The target was the ATP-cone domain of the transcriptional repressor NrdR from Yersinia enterocolitica serotype O:8 / biotype 1B.

Target sequence: PRVIKSDDVREPFNEEKLRRGMLKALEKRPVSSDDVETAISHIKSQLRATGEREVPTKMVGNLVMEALKRLDKVAYIRFASVYRSFEDIRE

Starting nanobody, numbered sequentially along the chain: QLQLVESGGGLVQAGGSLRLSCTASGSDYDMGWFRQGPGKEREFVAYISLSGSSTYYADSVKGRFTISRDNAKNTLYLQMNSLKSEDTAVYYCAADHPFIPGGDYVWGKGTRVTVSS

This is the structural model for those sequences.
Amino acid sequence: PRVIKSDDVREPFNEEKLRRGMLKALEKRPVSSDDVETAISHIKSQLRATGEREVPTKMVGNLVMEALKRLDKVAYIRFASVYRSFEDIRE
Amino acid sequence: QLQLVESGGGLVQAGGSLRLSCTASGSDYDMGWFRQGPGKEREFVAYISLSGSSTYYADSVKGRFTISRDNAKNTLYLQMNSLKSEDTAVYYCAADHPFIPGGDYVWGKGTRVTVSS
């Protein structure tokens, strides 16, 4: 699906960026690459399950946070913290 | 805080080439180009990762446009070849968080490209 940003801008879904973000949050954490790939597949399936051709970018971020929470609590906290800092910089 | 300034737009004949530049006041971002044609919504054109190792293009420009960056100069480029009238638009430079997928872009002011037949 395509991704809609909050300012109504559309872009292709970027799986590689999603993977980079998850791997960064999971750096040096005891989580296998198989578990990461399974989580990515679940996120893609959840996006498809909406039935929408376009999804809000905030939904993608939330799905990543939910996946990280299930995989590793430390990675989840790292990701959530960076996400909040990024929002502050832009404002 | 982050500022993006585009340049290089202008009038060009169909079949011609043009190179756009975007200078950023900072680094550490994935970068992209978007465009907005008359009466249309802003649409994705091209994207490049912070390291430059990954690039992505809209189908309508693939094979004709090339995105690149020079991190030493904090400058993003868009080489546009084989231009068509459909490429007429205001082109915007955009900065994106390099690994957080849920954020919005930071935008430049845009540079106008007109392709005449």

All structures and mutational effects were computed, the latter from interface scores, and none was measured experimentally.

## Variant 1: D104Q

D104Q, in the binder's third complementarity-determining region (CDR3), was predicted to be deleterious. Asp104 had formed a salt bridge with target Arg90 and hydrogen bonds with target Ser6, whereas the glutamine variant could not be placed reliably. The charge pairing probably outweighed any repulsion from nearby target Asp7.

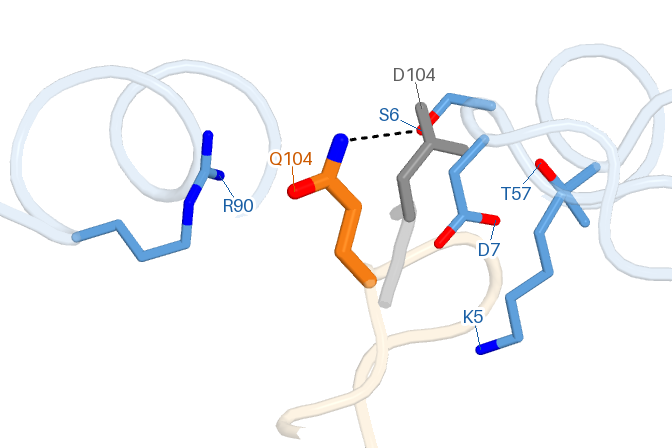
D104Q is shown with target Lys5, Ser6, Asp7 and Arg90, the old side chain in gray, the new in orange and target residues in blue. Throughout, dashed lines are the polar contacts of just the one model drawn; only those that persist from model to model count as bonds in the text.

## Variant 2: S49V

The CDR2 mutation S49V scored below the parent sequence, which was still the starting design. Ser49 had only grazed target Arg20, and no dependable complex was obtained with valine. So marginal a contact does not explain the result, although the site may have little room for a branched side chain.

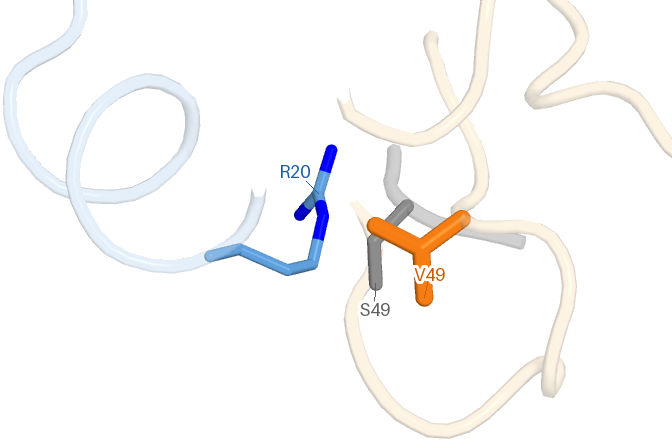
S49V is shown with target Arg20.

## Variant 3: Y105N

Y105N, in CDR3, was predicted to be neutral and was not retained. Tyr105 had rested against target Lys5 and Glu11 and hydrogen-bonded to the latter, while asparagine scarcely reached either. Contacts were both lost and gained elsewhere, and new ones, such as that of binder Tyr29 with target Phe86, may have compensated for the missing ring.

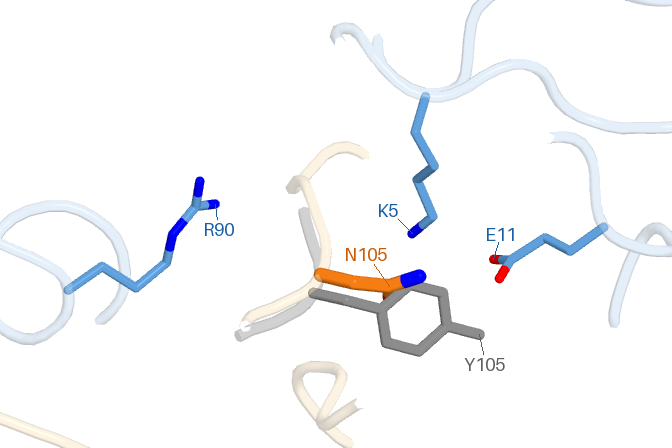
Y105N is shown with target Lys5, Glu11 and Arg90.

## Variant 4: P101M

The predicted effect of P101M, in the middle of CDR3, was positive, and this variant became the parent sequence. Proline had contacted target Val60 and Phe79 and made a backbone hydrogen bond to target Thr57. Methionine kept the Val60 contact and lay against Lys17 and Leu18 of a target helix, while binder Tyr47 gained a hydrogen bond to that lysine. A long, flexible, nonpolar side chain plausibly fitted this largely aliphatic surface better than the compact proline ring.

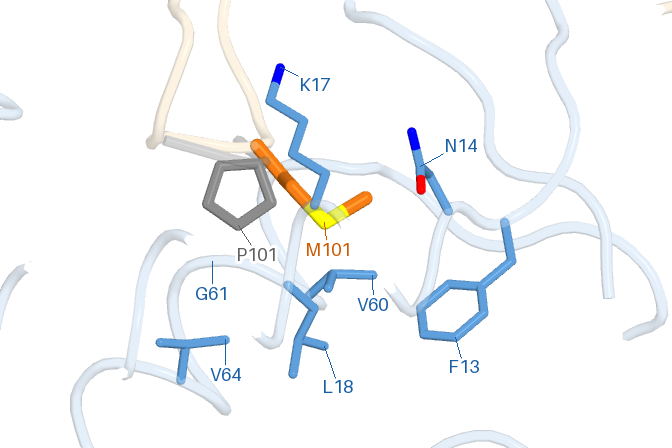
P101M is shown among target residues including Phe13, Asn14, Lys17, Leu18 and Val60.

## Variant 5: S54R, P98E and Y105N

Together, S54R, P98E and Y105N scored far below the parent sequence, leaving the binding mode uncertain. Previously, Ser54 in CDR2 had brushed target Glu16, the backbone of Pro98 in CDR3 had hydrogen-bonded to target Arg20, and Tyr105 had engaged target Lys5, Val9 and Glu11. Y105N alone had been neutral on the earlier parent, which suggests that the other mutations, or the combination, were responsible.

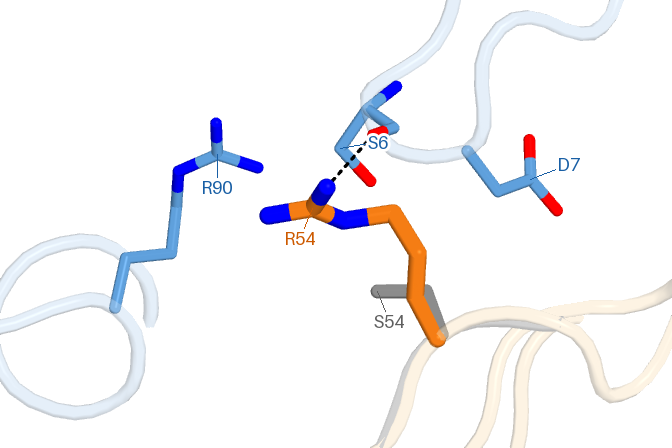
S54R is shown with target Ser6, Asp7 and Arg90, with the parent binder superposed on the new pose.

## Variant 6: I100F

I100F, in CDR3, scored level with the parent sequence and was not adopted. Ile100 had nestled against the target's helical residues Phe79, Val82 and Tyr83, with a backbone hydrogen bond to target Lys17. Phenylalanine preserved only the contacts with the two aromatic residues, yet this hydrophobic patch apparently accepted a ring about as readily as an aliphatic chain.

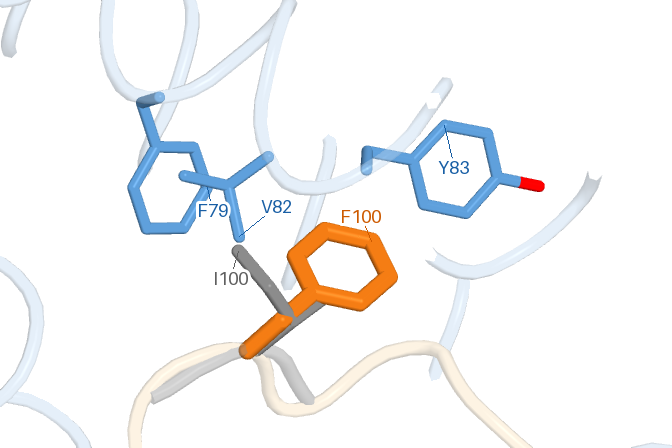
I100F is shown with target Phe79, Val82 and Tyr83.

## Variant 7: I100Q

With I100Q, the nanobody was expected to be a weaker binder. The isoleucine contacts with target Phe79, Val82 and Tyr83 gave way to a poorly defined complex. Since phenylalanine had been tolerated, polarity was the likelier problem than shape: burying an amide against nonpolar groups sacrifices its hydrogen bonds to water.

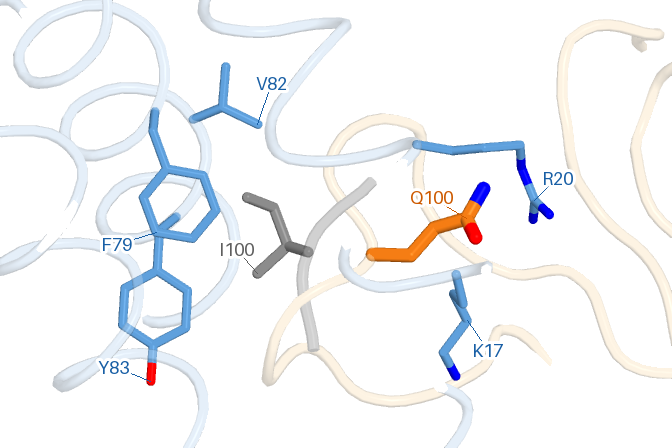
I100Q is shown with target Lys17, Arg20, Phe79, Val82 and Tyr83.

## Variant 8: S49Q, H97V and Y105V

The combination of S49Q, H97V and Y105V was predicted to be strongly deleterious and gave no trustworthy arrangement of the chains. In CDR3, His97 had contacted target Phe86 and, through its backbone, target Lys17, while Tyr105 had hydrogen-bonded to target Glu11. Both rings were replaced by short nonpolar groups as binder Ser49, near target Arg20, was enlarged, so the individual effects could not be separated.

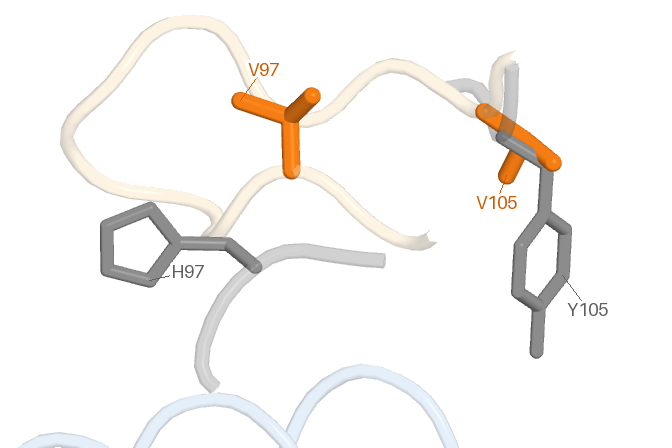
Y105V and H97V are shown with the parent binder superposed on the new pose and no target residue near enough to draw.

## Variant 9: Y105A

Y105A was far inferior to the parent sequence by the score. Truncation removed the side chain that had covered target Lys5, Val9 and Glu11, and the binder's position became uncertain. Given the earlier tolerance of asparagine, this site may depend less on an aromatic ring than on a polar group facing the charged target surface.

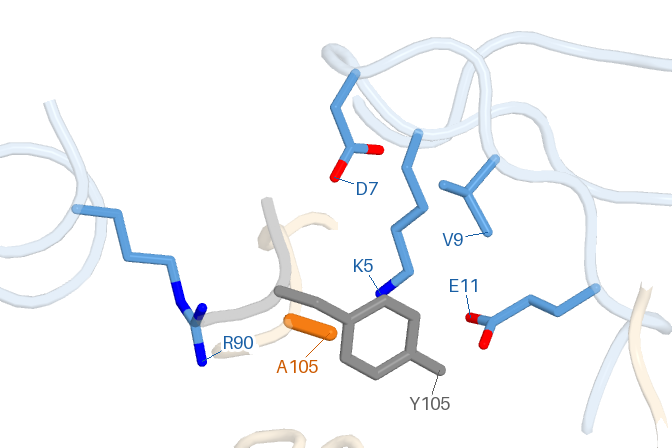
Y105A is shown with target Lys5, Asp7, Val9, Glu11 and Arg90.

## Variant 10: D96E, F99Y and G103S

The CDR3 mutations D96E, F99Y and G103S were jointly predicted to be beneficial, and all three entered the parent sequence. Glu96 kept the aspartate's salt bridges to target Lys5 and Lys17. Tyr99 remained against target Gly21 and Lys24 but lacked the phenylalanine's contact with target Arg20. Ser103 preserved a backbone hydrogen bond to target Lys5 and added a contact with target Phe86, while binder Ile100 lost its backbone bond to target Lys17. The added packing may have helped, but no mutation was tested alone.

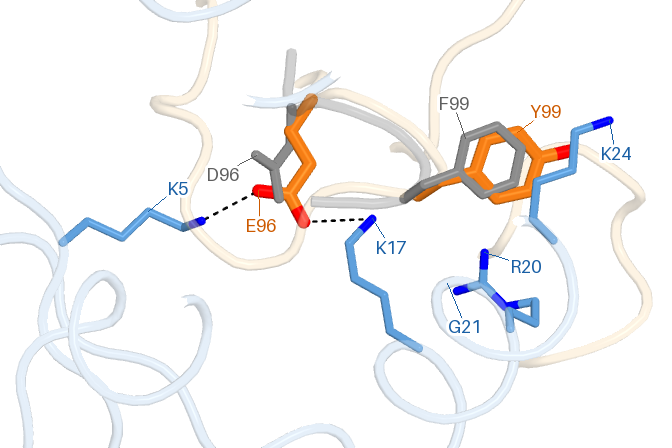
F99Y and D96E are shown with target Lys5, Lys17, Arg20, Gly21 and Lys24.

## Variant 11: Y99D

Y99D scored below the new parent sequence. Aspartate still touched target Lys24, without forming a salt bridge, but no longer reached target Gly21, and binder Met101 lost contact with target Leu18. A glycine leaves a shallow recess on a helix, which an aromatic ring probably covered better than a short carboxylate.

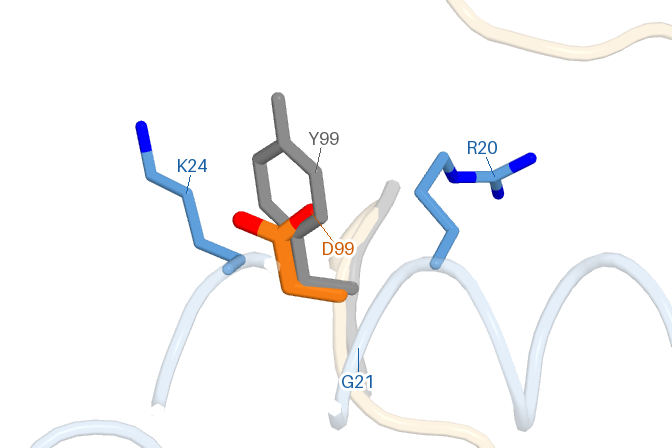
Y99D is shown with target Arg20, Gly21 and Lys24.

## Variant 12: S49T

The predicted effect of S49T was negative. Threonine, like serine, made only glancing contact with target Arg20. Elsewhere, binder Tyr56 gained a hydrogen bond to target Glu16, but the salt bridges from binder Glu41 and Asp104 to target Arg10 and Arg90, respectively, disappeared. Taken with S49V, this suggested that added bulk here disturbed the seating of the binder.

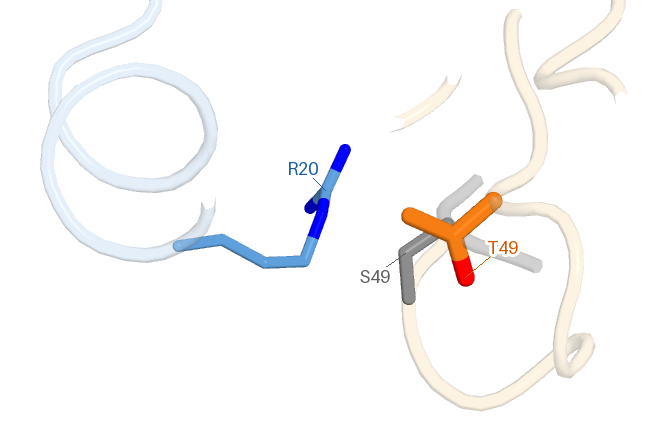
S49T is shown with target Arg20.

## Variant 13: D30Q

The CDR1 mutation D30Q was expected to give a much weaker binder. Asp30 had formed salt bridges with both Lys17 and Arg20 of the target, and with glutamine no convincing complex emerged. These basic residues lie about one helical turn apart, and a neutral amide presumably could not replace the carboxylate that paired with both.

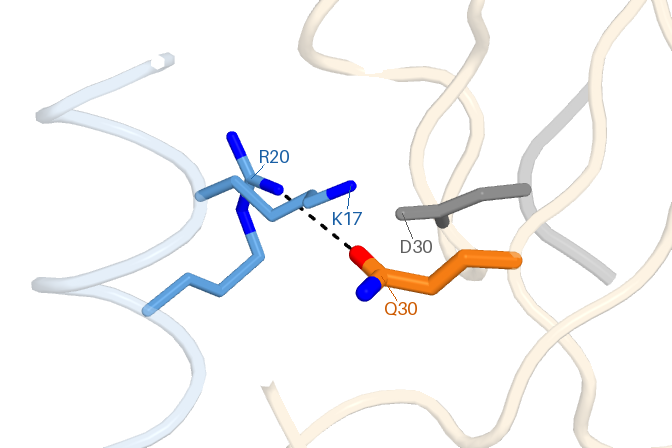
D30Q is shown with target Lys17 and Arg20.

## Variant 14: S54K

S54K was inferior to the parent sequence by the score. Ser54 had lain just within reach of target Glu16, but lysine found no consistent partner despite its complementary charge. Binder Asp104 also lost its salt bridge to target Arg90, a distant change that the local contacts did not explain.

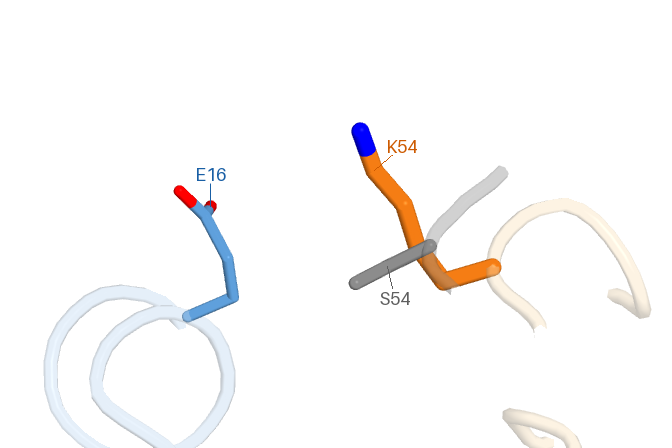
S54K is shown with target Glu16.

## Variant 15: P98S

P98S was predicted to be deleterious. The backbone hydrogen bond to target Arg20 survived, but binder Asp30 and Tyr47 lost their polar interactions with target Lys17, as did binder Glu41 with target Arg10. New contacts elsewhere evidently did not compensate. Proline restricts backbone rotation and may have held CDR3 in a shape that supported the wider interface.

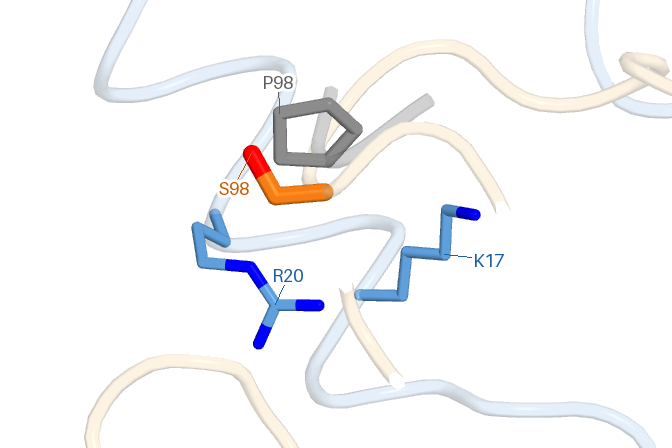
P98S is shown with target Lys17 and Arg20.

## Variant 16: Y105K

Y105K scored far above the parent sequence and was carried forward. Tyrosine had contacted target Lys5 and hydrogen-bonded to target Glu11; lysine instead formed a salt bridge with that glutamate and lay along Val9 on the same target strand. Binder Met101 reached target Ile4, and binder Tyr47 switched from target Lys17 to Arg20, although binder Glu96 lost its bridge to target Lys5. Lysine seems to have supplied both the polarity that alanine lacked and the reach and charge that asparagine lacked. It may also have eased repulsion between binder Glu96 and target Glu11.

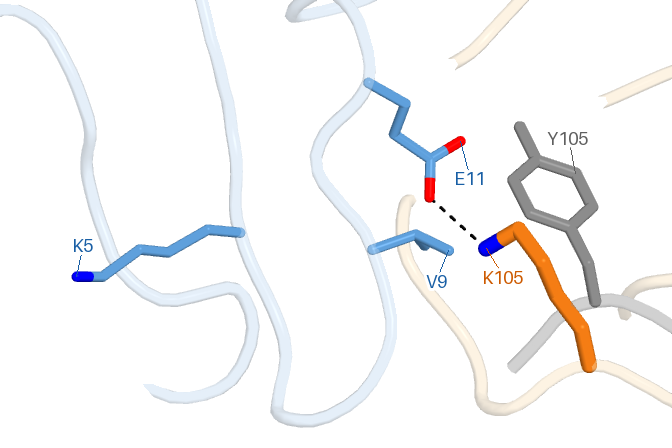
Y105K is shown with target Lys5, Val9 and Glu11.

## Variant 17: Y99W

Y99W was predicted to be neutral, so tyrosine was kept. Tryptophan maintained the contacts with target Gly21 and Lys24 and extended to target Ala25, Phe79 and Val82. Binder Asp59 gained a salt bridge to target Arg2, while binder Glu41 lost its bridge to target Arg10. The site thus appeared to accept a larger aromatic ring without rewarding it.

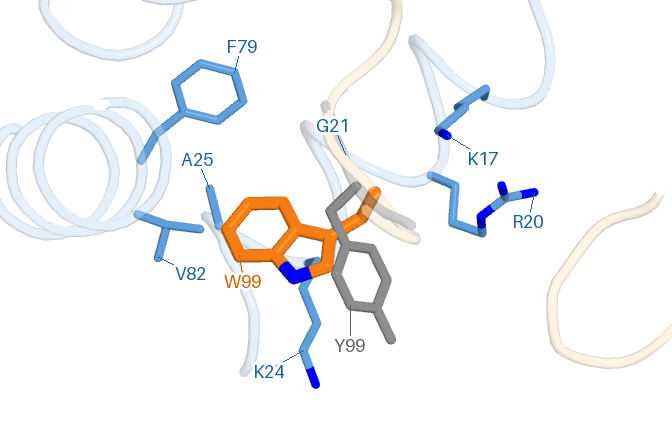
Y99W is shown among target residues including Gly21, Lys24, Ala25, Phe79 and Val82.

## Final design and preferences of the target

The best design was variant 16, which carried D96E, F99Y, P101M, G103S and Y105K. It scored far above the starting nanobody, and its interface was predicted with moderate confidence.

Final sequence: QLQLVESGGGLVQAGGSLRLSCTASGSDYDMGWFRQGPGKEREFVAYISLSGSSTYYADSVKGRFTISRDNAKNTLYLQMNSLKSEDTAVYYCAAEHPYIMGSDKVWGKGTRVTVSS

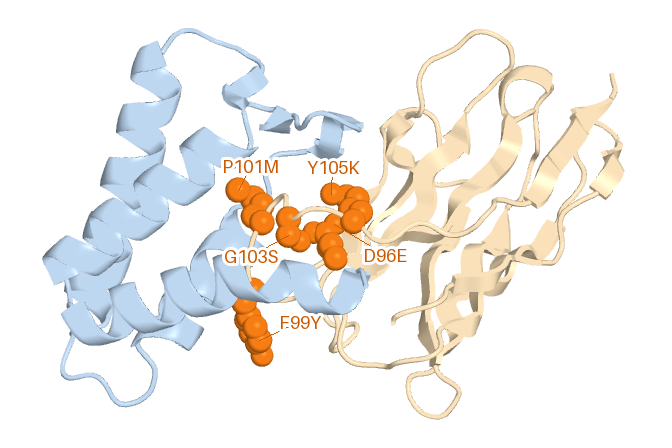
The whole final complex is shown with the target in pale blue, the binder in pale orange and side chains that differ from the start as orange spheres.

The predictions favored a binder that combined hydrophobic packing in CDR3 with well-placed charges. The preferred charges were Lys105 opposite target Glu11, Asp30 opposite target Lys17 and Arg20, and Asp104 opposite target Arg90. Binder position 96 also paired with target Lys17, although only acidic residues were examined there, and Glu96, Tyr99 and Ser103 were favored over the original residues only as a group.

For packing, the predictions favored methionine at binder position 101 against target Leu18 and Val60, isoleucine or phenylalanine at 100 against target Phe79 and Tyr83, and an aromatic ring at 99 over target Gly21 and Lys24. Binder Pro98 and Ser49 were best left unchanged, possibly for structural reasons. In the binder, the predictions argued against neutralizing Asp30 or Asp104, placing glutamine at 100 or aspartate at 99, truncating 105 to alanine, branching at 49, and introducing lysine at 54, where a nearby opposite charge did not suffice to create a salt bridge.